Side-chain swaps in an antibody Fv against acyl carrier protein

The target was acyl carrier protein from Cedecea neteri.

Target sequence (residues written without a prefix): MYAKLYTAIANTIADAKDLSLEDVTEETTLSELELDSLDYVEITVLVKREFGITINFAKSVKSTDITLKEFCSSILSV

Starting Fv (heavy chain H: and light chain L:, each numbered sequentially): VH: EVQLVESGGGLVQPGGSLRLSCAASGFTLNDYLMHWVRQAPGKGLEWVGWIFAEIDITDYADSVKGRFTISADTSKNTAYLQMNSLRAEDTAVYYCARQEDALDYWGQGTLVTVSS VL: DIQMTQSPSSLSASVGDRVTITCRASQDIKYYLAWYQQKPGKAPKLLIYSRDKLQSGVPSRFSGSGSGTDFTLTISSLQPEDFATYYCQQYKRNPFTFGQGTKVEIK

In silico complex, binder last:
């Protein structure tokens, strides 16, 4: 579950932000990616469509200093 | 069947306010990006802004930022465009539209005229 | 902001003609391009999304092509109902922007 979720999110970010996949890693923070409101919507739609999960951003993103690993893990936490 | 119906357009003086409604049926509004797009008489299309009600995020064109507010009432499956500090250049037909990939469904539009 | 420039601004054509409309983006928008048709007094109607994908219910005489910054809408055999104004739109980045429109008129 985690690996598929991370891969889907990482690919979506790389495509949207015109980044190479080597620039998008588990240790990359949300702030380093410079995500805008449209990027967050695209991620939300992807995760709901592919995984059936509605992201709770208040729970999952308490600070944009979190890593992609932390973000993805938070999406999957019960 | 997917339908979008705008309402609330009319004549308003410069500096006035007006609220537009976009009633959606045939789909759950908060599952989609909902857009407002306007068209001044005889002119092209201009994006105004969008809302993704699921996570309550909005964005706006620079020309309306600070004056217009997009909101939604998910219990009524309706989006709103609150327009404040209206100017003559805001005169247009206002459309709401749903984004699946691109803007796949549009309402019929509602005319807003800003004139003394 | 990404500017979208359509060419031509208008054209005259006969039923059965092959019509080509171009759209240029000021920045690379990959495949995030749509084409809309608008008839007087009506809302726009989506024809093509994601550069080259045909919207459900749109006749196969419409097609999209291009990449990056240069895009084309083609109508292979113009029909009487195709006389309208056509808009391209990028949806890669906010603000979403439209071309100025191309009016297709009867010759």
């Amino acid at each position: 579950m985690y690996a598929k979720l991370y891969t889907a999110i990482a690919n979506t970010i790389a495509d949207a932000k015109d980044l190479s996949l080597e620039d998008v890693t588990e240790e990359t923070t949300l702030s380093e990616l410079e995500l805008d409101s449209l990027d967050y919507v695209e991620i939300t739609v992807l995760v709901k469509r592919e995984f059936g999960i509605t992201i709770n951003f208040a729970k999952s993103v308490k600070s944009t200093d979190i890593t992609l690993k932390e973000f993805c893990s938070s999406i999957l936490s019960v | 069947e997917v339908q979008l119906v705008e309402s609330g357009g009319g004549l308003v003086q410069p500096g006035g306010s007006l609220r537009l409604s976009c009633a959606a049926s045939g789909f759950t509004l908060n599952d989609y990006l909902m857009h407002w797009v306007r068209q001044a008489p005889g002119k092209g299309l201009e994006w105004v802004g969008w809302i993704f009600a699921e996570i309550d995020i909005t964005d706006y064109a620079d020309s309306v930022k600070g004056r217009f507010t997009i909101s939604a009432d998910t219990s009524k499956n309706t989006a709103y465009l609150q327009m404040n500090s209206l100017r003559a250049e805001d005169t247009a037909v206002y459309y709401c539209a749903r984004q699946e990939d691109a803007l796949d469904y549009w309402g019929q539009g509602t005319l807003v005229t800003v004139s003394s | 902001d990404i500017q979208m420039t359509q060419s031509p601004s208008s054209l005259s054509a006969s039923v059965g003609d092959r019509v080509t409309i171009t759209c240029r983006a000021s920045q690379d928008i990959k495949y995030y391009l749509a084409w809309y048709q608008q008839k007087p007094g009506k809302a726009p109607k989506l024809l093509i999304y994601s550069r080259d994908k045909l919207q459900s219910g749109v006749p196969s005489r419409f097609s999209g092509s291009g990449s990056g910054t240069d895009f084309t809408l083609t109508i292979s055999s113009l029909q009487p109902e195709d006389f309208a104004t056509y808009y391209c739109q990028q949806y890669k980045r906010n603000p979403f922007t439209f071309g100025q429109g191309t009016k297709v008129e009867i010759k």

All structures and binding effects described here were computed, and none was measured.

The first candidate, H:I57A + H:L103M, was predicted to be advantageous. In CDR-H2, H:I57 had rested against target S37, whereas alanine only grazed V41. Nearby, H:I55 shifted from T44 to Y40 and V41, and H:D59 lost its hydrogen bond to S37. H:103, in CDR-H3, made no stable contact as either residue. The smaller side chain may have let CDR-H2 settle differently, but neither swap was tested alone. Both entered the parent sequence, the best design so far.

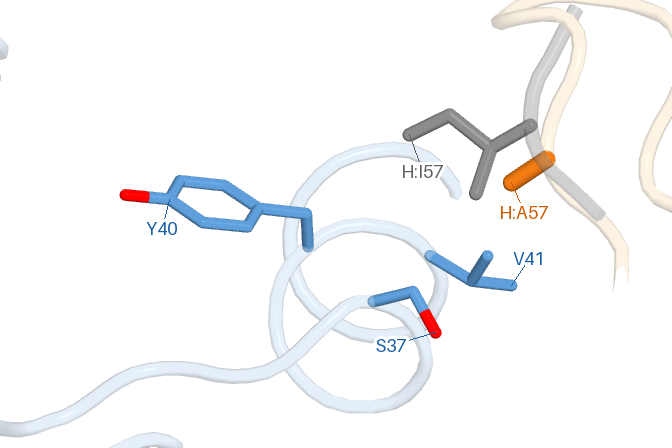
H:I57A beside target S37, Y40 and V41, with the old side chain in gray, the new one in orange and target residues in blue. In every panel, a dashed line is a polar contact in that particular model; a bond that most other predictions lack is treated as absent in the text.

With L:K92D, computed binding went down sharply. The CDR-L3 lysine had formed a salt bridge with target D18 and a hydrogen bond to the backbone of A16. The aspartate version could not be placed reliably on the target. A negative charge facing D18 plausibly turned attraction into repulsion, and the parent sequence kept its lysine.

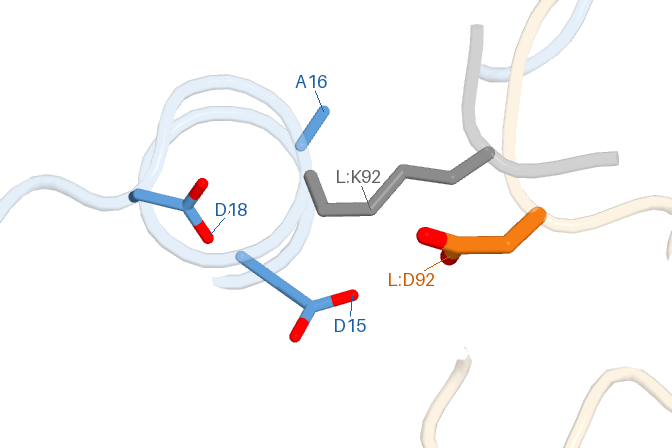
L:K92D with target D15, A16 and D18.

H:D31P was expected to hurt binding. The aspartate, in CDR-H1, had paired with the positive charge of target K48, while proline merely lay against that lysine. Nonpolar contact was apparently a poor substitute for the salt bridge, although proline may also have constrained the loop. The swap was dropped.

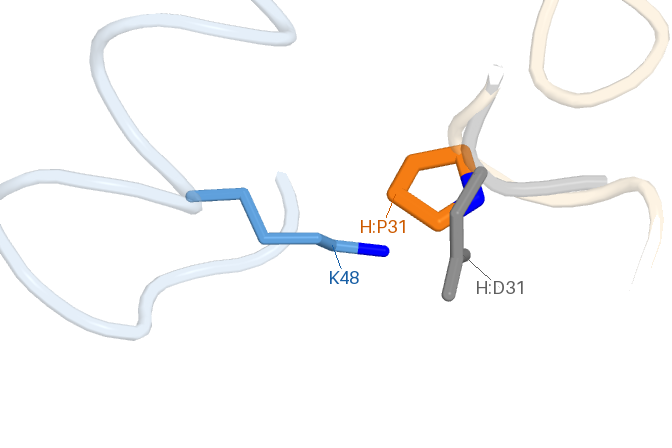
H:D31P next to target K48.

The combination H:D31N + H:A57M + L:Y31L left computed binding about level. Asparagine replaced the salt bridge to K48 with a hydrogen bond, and leucine in CDR-L1 gave up the tyrosine's hydrogen bond and packing with D15. Meanwhile, methionine reached S37 and Y40, H:I55 regained T44, and H:D59 bonded to S37 again. These changes may have cancelled out, or each may have mattered little. The parent sequence stayed as it was.

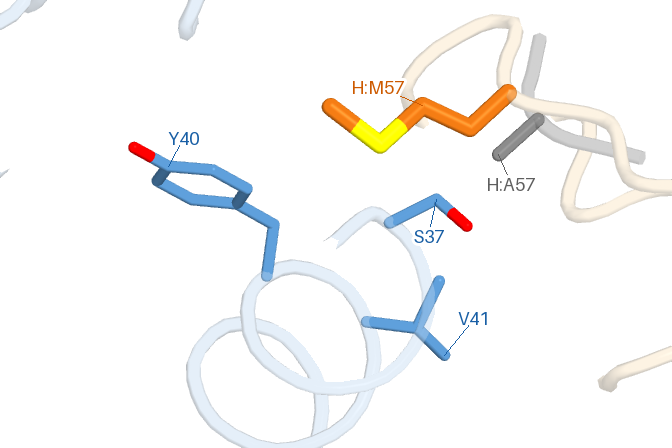
H:A57M among target S37, Y40 and V41.

H:I55L brought a predicted gain. Both isomers sat against target Y40, V41 and F57, so the contacts alone did not explain the difference. Leucine branches farther from the backbone than isoleucine does, which may have allowed an easier fit between CDR-H2 and this hydrophobic patch. It was carried forward.

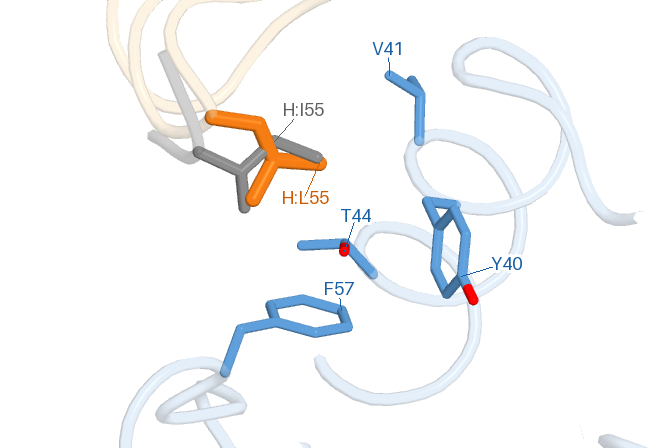
H:I55L with target Y40, V41, T44 and F57.

For H:L55I + H:Q99S + L:K92R, the prediction was a loss. Isoleucine added T44 to the leucine's partners, and H:99 in CDR-H3 had no lasting contact before or after. Arginine kept the salt bridge to D18, leaned on A16 and moved the backbone hydrogen bond from A16 to D15. Around it, L:R93 bonded to the A16 backbone but approached the similarly charged K17, L:N94 closed in on L38, and L:Y31 lost its hydrogen bond to D15. Undoing the previous swap probably contributed, which left the effect of arginine uncertain. None of the three was kept.

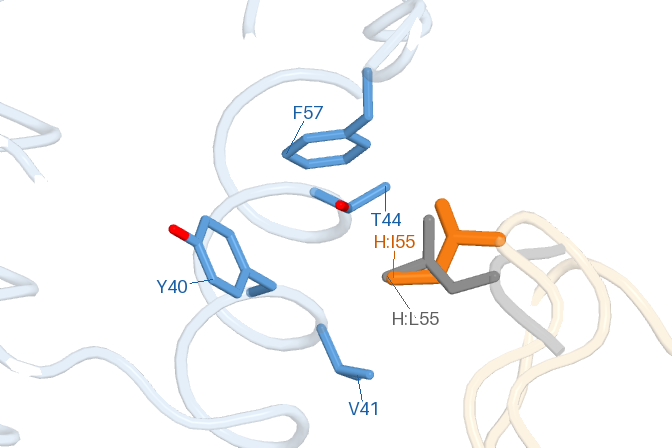
H:L55I near target Y40, V41, T44 and F57.

Computed binding for H:D104E + L:N94S went up. Neither acid at H:104, in CDR-H3, engaged the target consistently, and serine in CDR-L3 brushed L38 just as asparagine had. The contacts offered no explanation and did not show which swap mattered. Both joined the parent sequence.

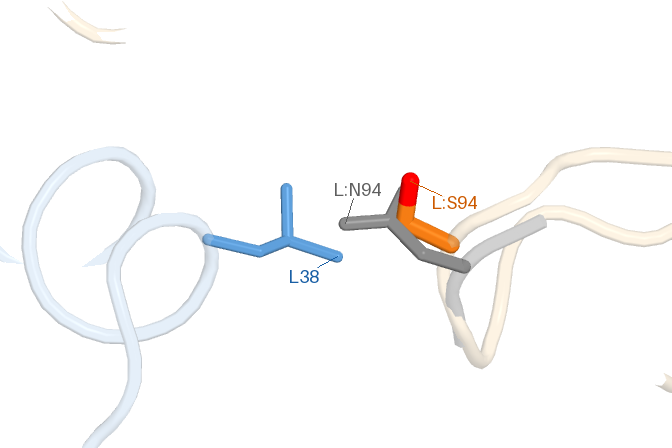
L:N94S beside target L38.

The candidate H:N30E + H:A57L + L:Y31E was expected to help. Leucine settled against S37, which alanine had scarcely reached, while H:30 in CDR-H1 remained without a stable partner. L:E31 gave up the tyrosine's hydrogen bond and packing with D15 and put a negative charge near that aspartate, normally an unfavorable arrangement. Elsewhere, L:K92 gained a hydrogen bond to the D15 backbone and H:L55 lost touch with V41. The new contacts may have outweighed the repulsion, but no single swap could be credited. All three were carried forward.

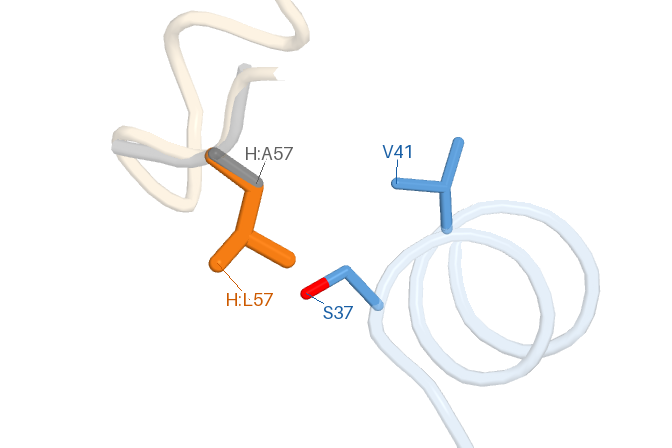
H:A57L with target S37 and V41.

H:L57A + L:Y32K was predicted to be tolerated, with no clear change. Alanine only skimmed S37 and V41, and H:L55 recovered its contact with V41. In CDR-L1, lysine formed a salt bridge with D15 in place of the tyrosine's hydrogen bond and packing. Each site seemed to trade one interaction for another, and the parent sequence was retained.

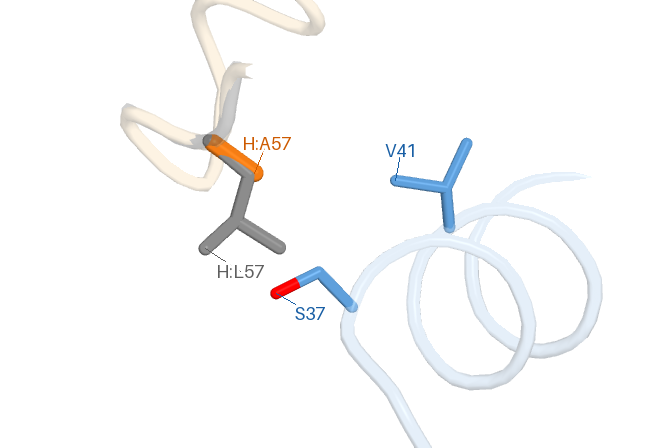
H:L57A alongside target S37 and V41.

H:F52Y + H:L55F + H:E100Y produced a large predicted loss. In CDR-H2, H:F52 had covered the helical residues V41, T44 and V45; tyrosine let go of V45 and hydrogen-bonded to K48. Phenylalanine at H:55 kept F57 but exchanged Y40 for T44, and H:W50 came away from V41. In CDR-H3, the backbone hydrogen bond from H:E100 to R49 gave way to a tyrosine that bonded to and lay against R49. Bulkier rings may have disturbed the hydrophobic fit of CDR-H2, though the effects could not be separated. The candidate was discarded.

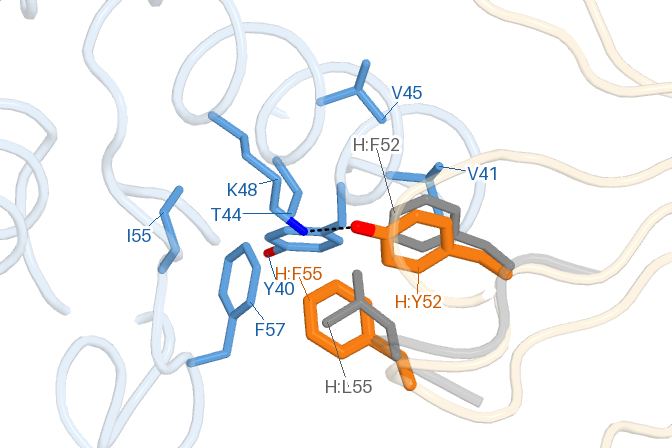
H:F52Y and H:L55F with target residues including Y40, V41, T44, V45, K48 and F57.

After H:L55W + H:E100D, computed binding fell steeply. Tryptophan touched V41 and T44 as well as the leucine's Y40 and F57, but H:W50 lost S37 and V41, and L:K30 lost its hydrogen bond to the D15 backbone. Aspartate preserved the backbone hydrogen bond to R49. The likeliest reading was that the large indole made its contacts at the expense of H:W50, although a cost from the shorter acid could not be excluded. Neither swap was adopted.

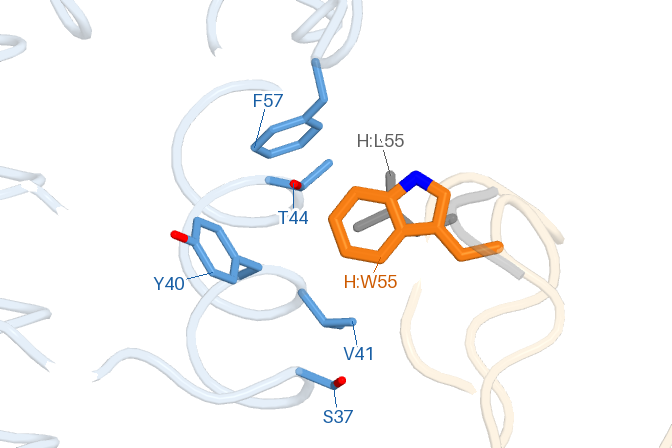
H:L55W among target S37, Y40, V41, T44 and F57.

L:Y32F + L:R93E + L:S94P was predicted to be very damaging. Phenylalanine stayed against D15 but lacked the hydroxyl for a hydrogen bond. Glutamate in CDR-L3 found no stable contact where arginine had bridged to D18, and proline pressed more closely on L38 than serine had. L:K30 also lost its salt bridge to D18, and L:K92 its hydrogen bonds to the D15 and A16 backbone. The charge reversal may have helped unravel this polar network. The parent sequence was left unchanged.

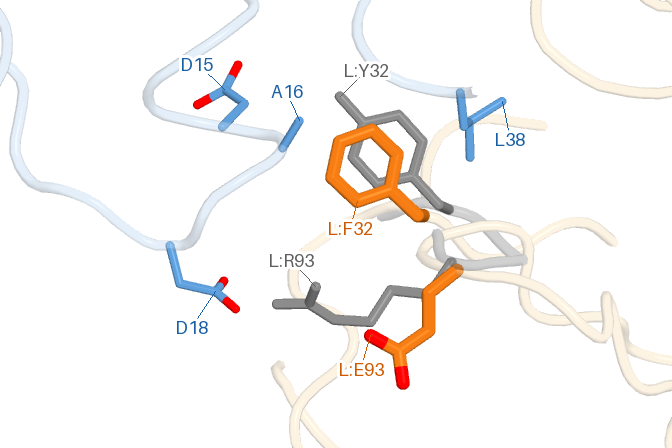
L:Y32F and L:R93E with target D15, A16, D18 and L38.

The pair H:F52M + L:R93K was expected to hurt badly. Methionine held on to V41 but not T44 or V45. Lysine, despite keeping the positive charge, lost the salt bridge to D18 and only grazed L38. H:L33 gained contact with V41, evidently without making up the difference. Either the missing ring or the shorter reach of lysine could have been responsible, and both swaps were dropped.

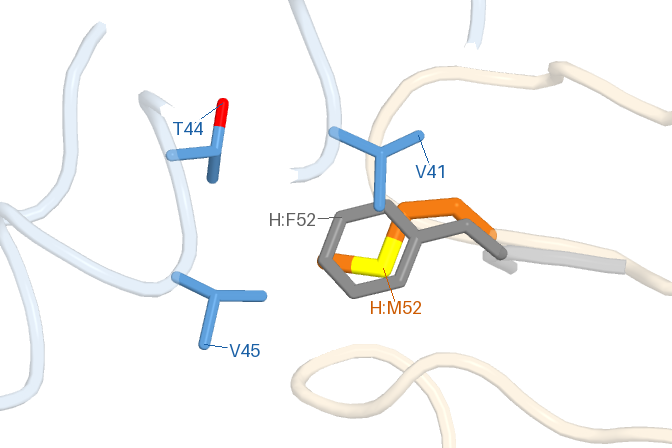
H:F52M beside target V41, T44 and V45.

With H:L57Y + H:E100R + L:S94G, computed binding went down. Tyrosine rested on S37 as leucine had, and glycine, like serine, hardly met L38. The clearest change was at H:100, where arginine lost the backbone hydrogen bond to R49 and lay against that residue, bringing two positive charges together. Repulsion was a plausible cause, though not an isolated one. The candidate was set aside.

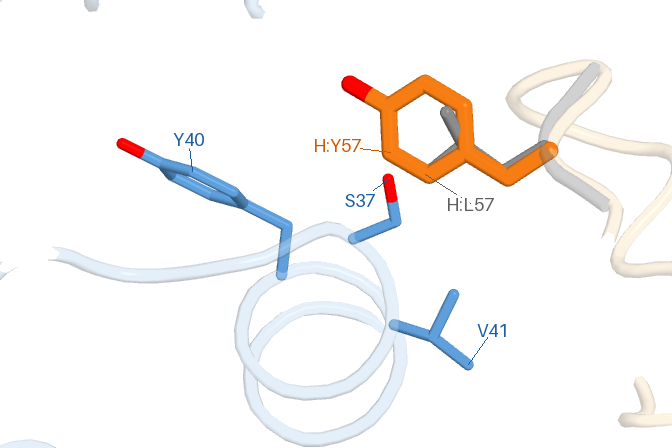
H:L57Y near target S37, Y40 and V41.

On its own, L:S94H caused a large predicted loss. Histidine made fuller contact with L38 than serine had, while on the other chain H:L55 lost Y40. The ring may have been too bulky for this part of CDR-L3, shifting how the Fv sat on the target. Serine stayed in the parent sequence.

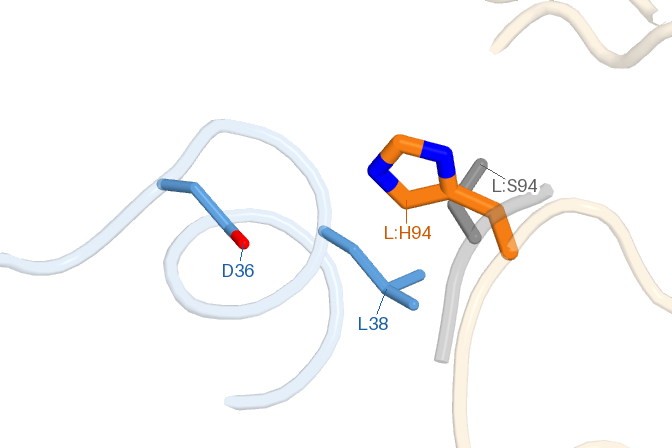
L:S94H with target D36 and L38.

H:L57M was predicted to be neutral. Methionine kept the leucine's contact with S37 and extended to Y40, and H:L55 regained V41. The extra contact brought no evident benefit, perhaps because ordering a flexible side chain has a cost of its own. Leucine was retained.

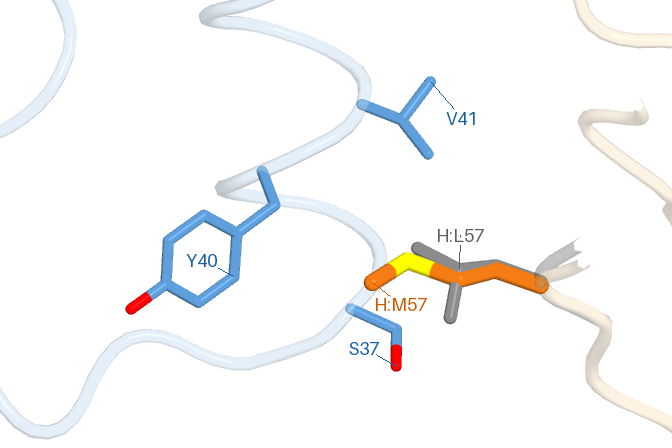
H:L57M alongside target S37, Y40 and V41.

For H:D31E + H:F52V + H:L57Y, computed binding dropped far below that of the parent sequence. The original residues had supplied a salt bridge to K48, cover for V41, T44 and V45, and contact with S37, respectively. The modelled complex was too uncertain to show what their replacements did. Removing the ring at H:52 was a reasonable suspect, but the other swaps may have contributed. None was carried forward.

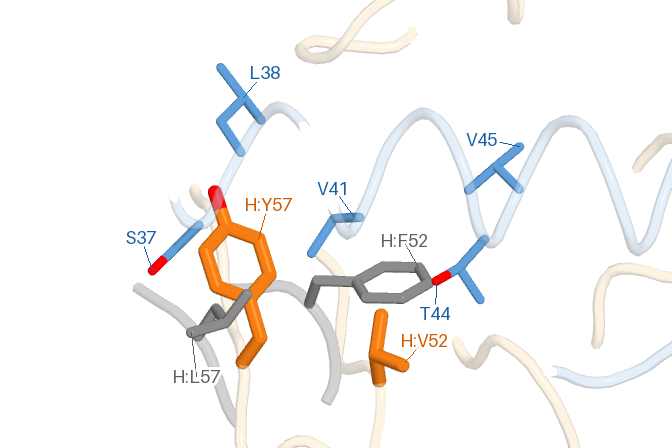
H:L57Y and H:F52V with target S37, L38, V41, T44 and V45.

The best design overall was the parent sequence established by H:N30E + H:A57L + L:Y31E. Relative to the start it carried H:N30E + H:I55L + H:I57L + H:L103M + H:D104E + L:Y31E + L:N94S. Its predicted gain was large, and its interface was modelled with confidence.

Final sequence: VH: EVQLVESGGGLVQPGGSLRLSCAASGFTLEDYLMHWVRQAPGKGLEWVGWIFAELDLTDYADSVKGRFTISADTSKNTAYLQMNSLRAEDTAVYYCARQEDAMEYWGQGTLVTVSS VL: DIQMTQSPSSLSASVGDRVTITCRASQDIKEYLAWYQQKPGKAPKLLIYSRDKLQSGVPSRFSGSGSGTDFTLTISSLQPEDFATYYCQQYKRSPFTFGQGTKVEIK

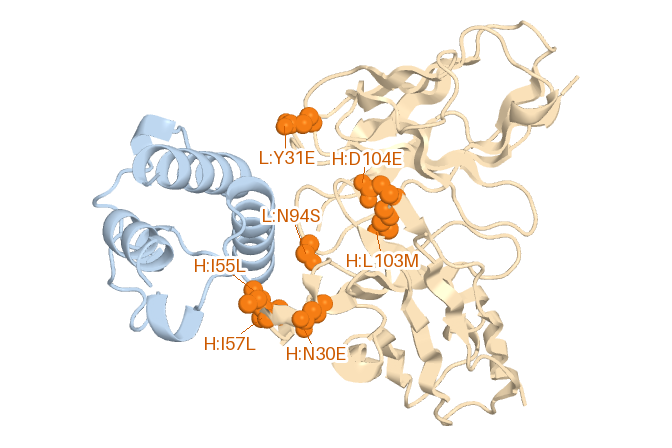
The whole final complex, with the target in pale blue, the binder in pale orange and side chains that differ from the start as orange spheres.

Taken together, the predictions favored a closely fitted hydrophobic CDR-H2 against the target's helical face. H:W50 covered S37, L38 and V41, with L:F96 also on L38, although neither was varied. H:F52 spanned V41, T44 and V45, and every candidate that replaced it fared much worse, always with other swaps present. At H:55, facing Y40 and F57, leucine was preferred to isoleucine, and aromatic residues appeared only in large predicted losses. H:57 was more permissive, accommodating alanine, leucine or methionine, though both candidates with tyrosine lost ground.

Around that core, the predictions mostly favored complementary charge. Acidic H:D31 and H:E54 met K48, and H:E100 held R49 through a backbone hydrogen bond. Basic L:K30, L:K92 and L:R93 gathered around D18, while L:K30 and L:Y32 engaged D15. L:E31, close to D15, was an exception accepted as part of a group of swaps. At L:94, beside L38, the small serine was preferred to histidine. The clearest things to avoid, each tested alone, were aspartate at L:92, histidine at L:94 and proline at H:31. Added contact was not enough to raise computed binding, especially when established contacts elsewhere were lost with it.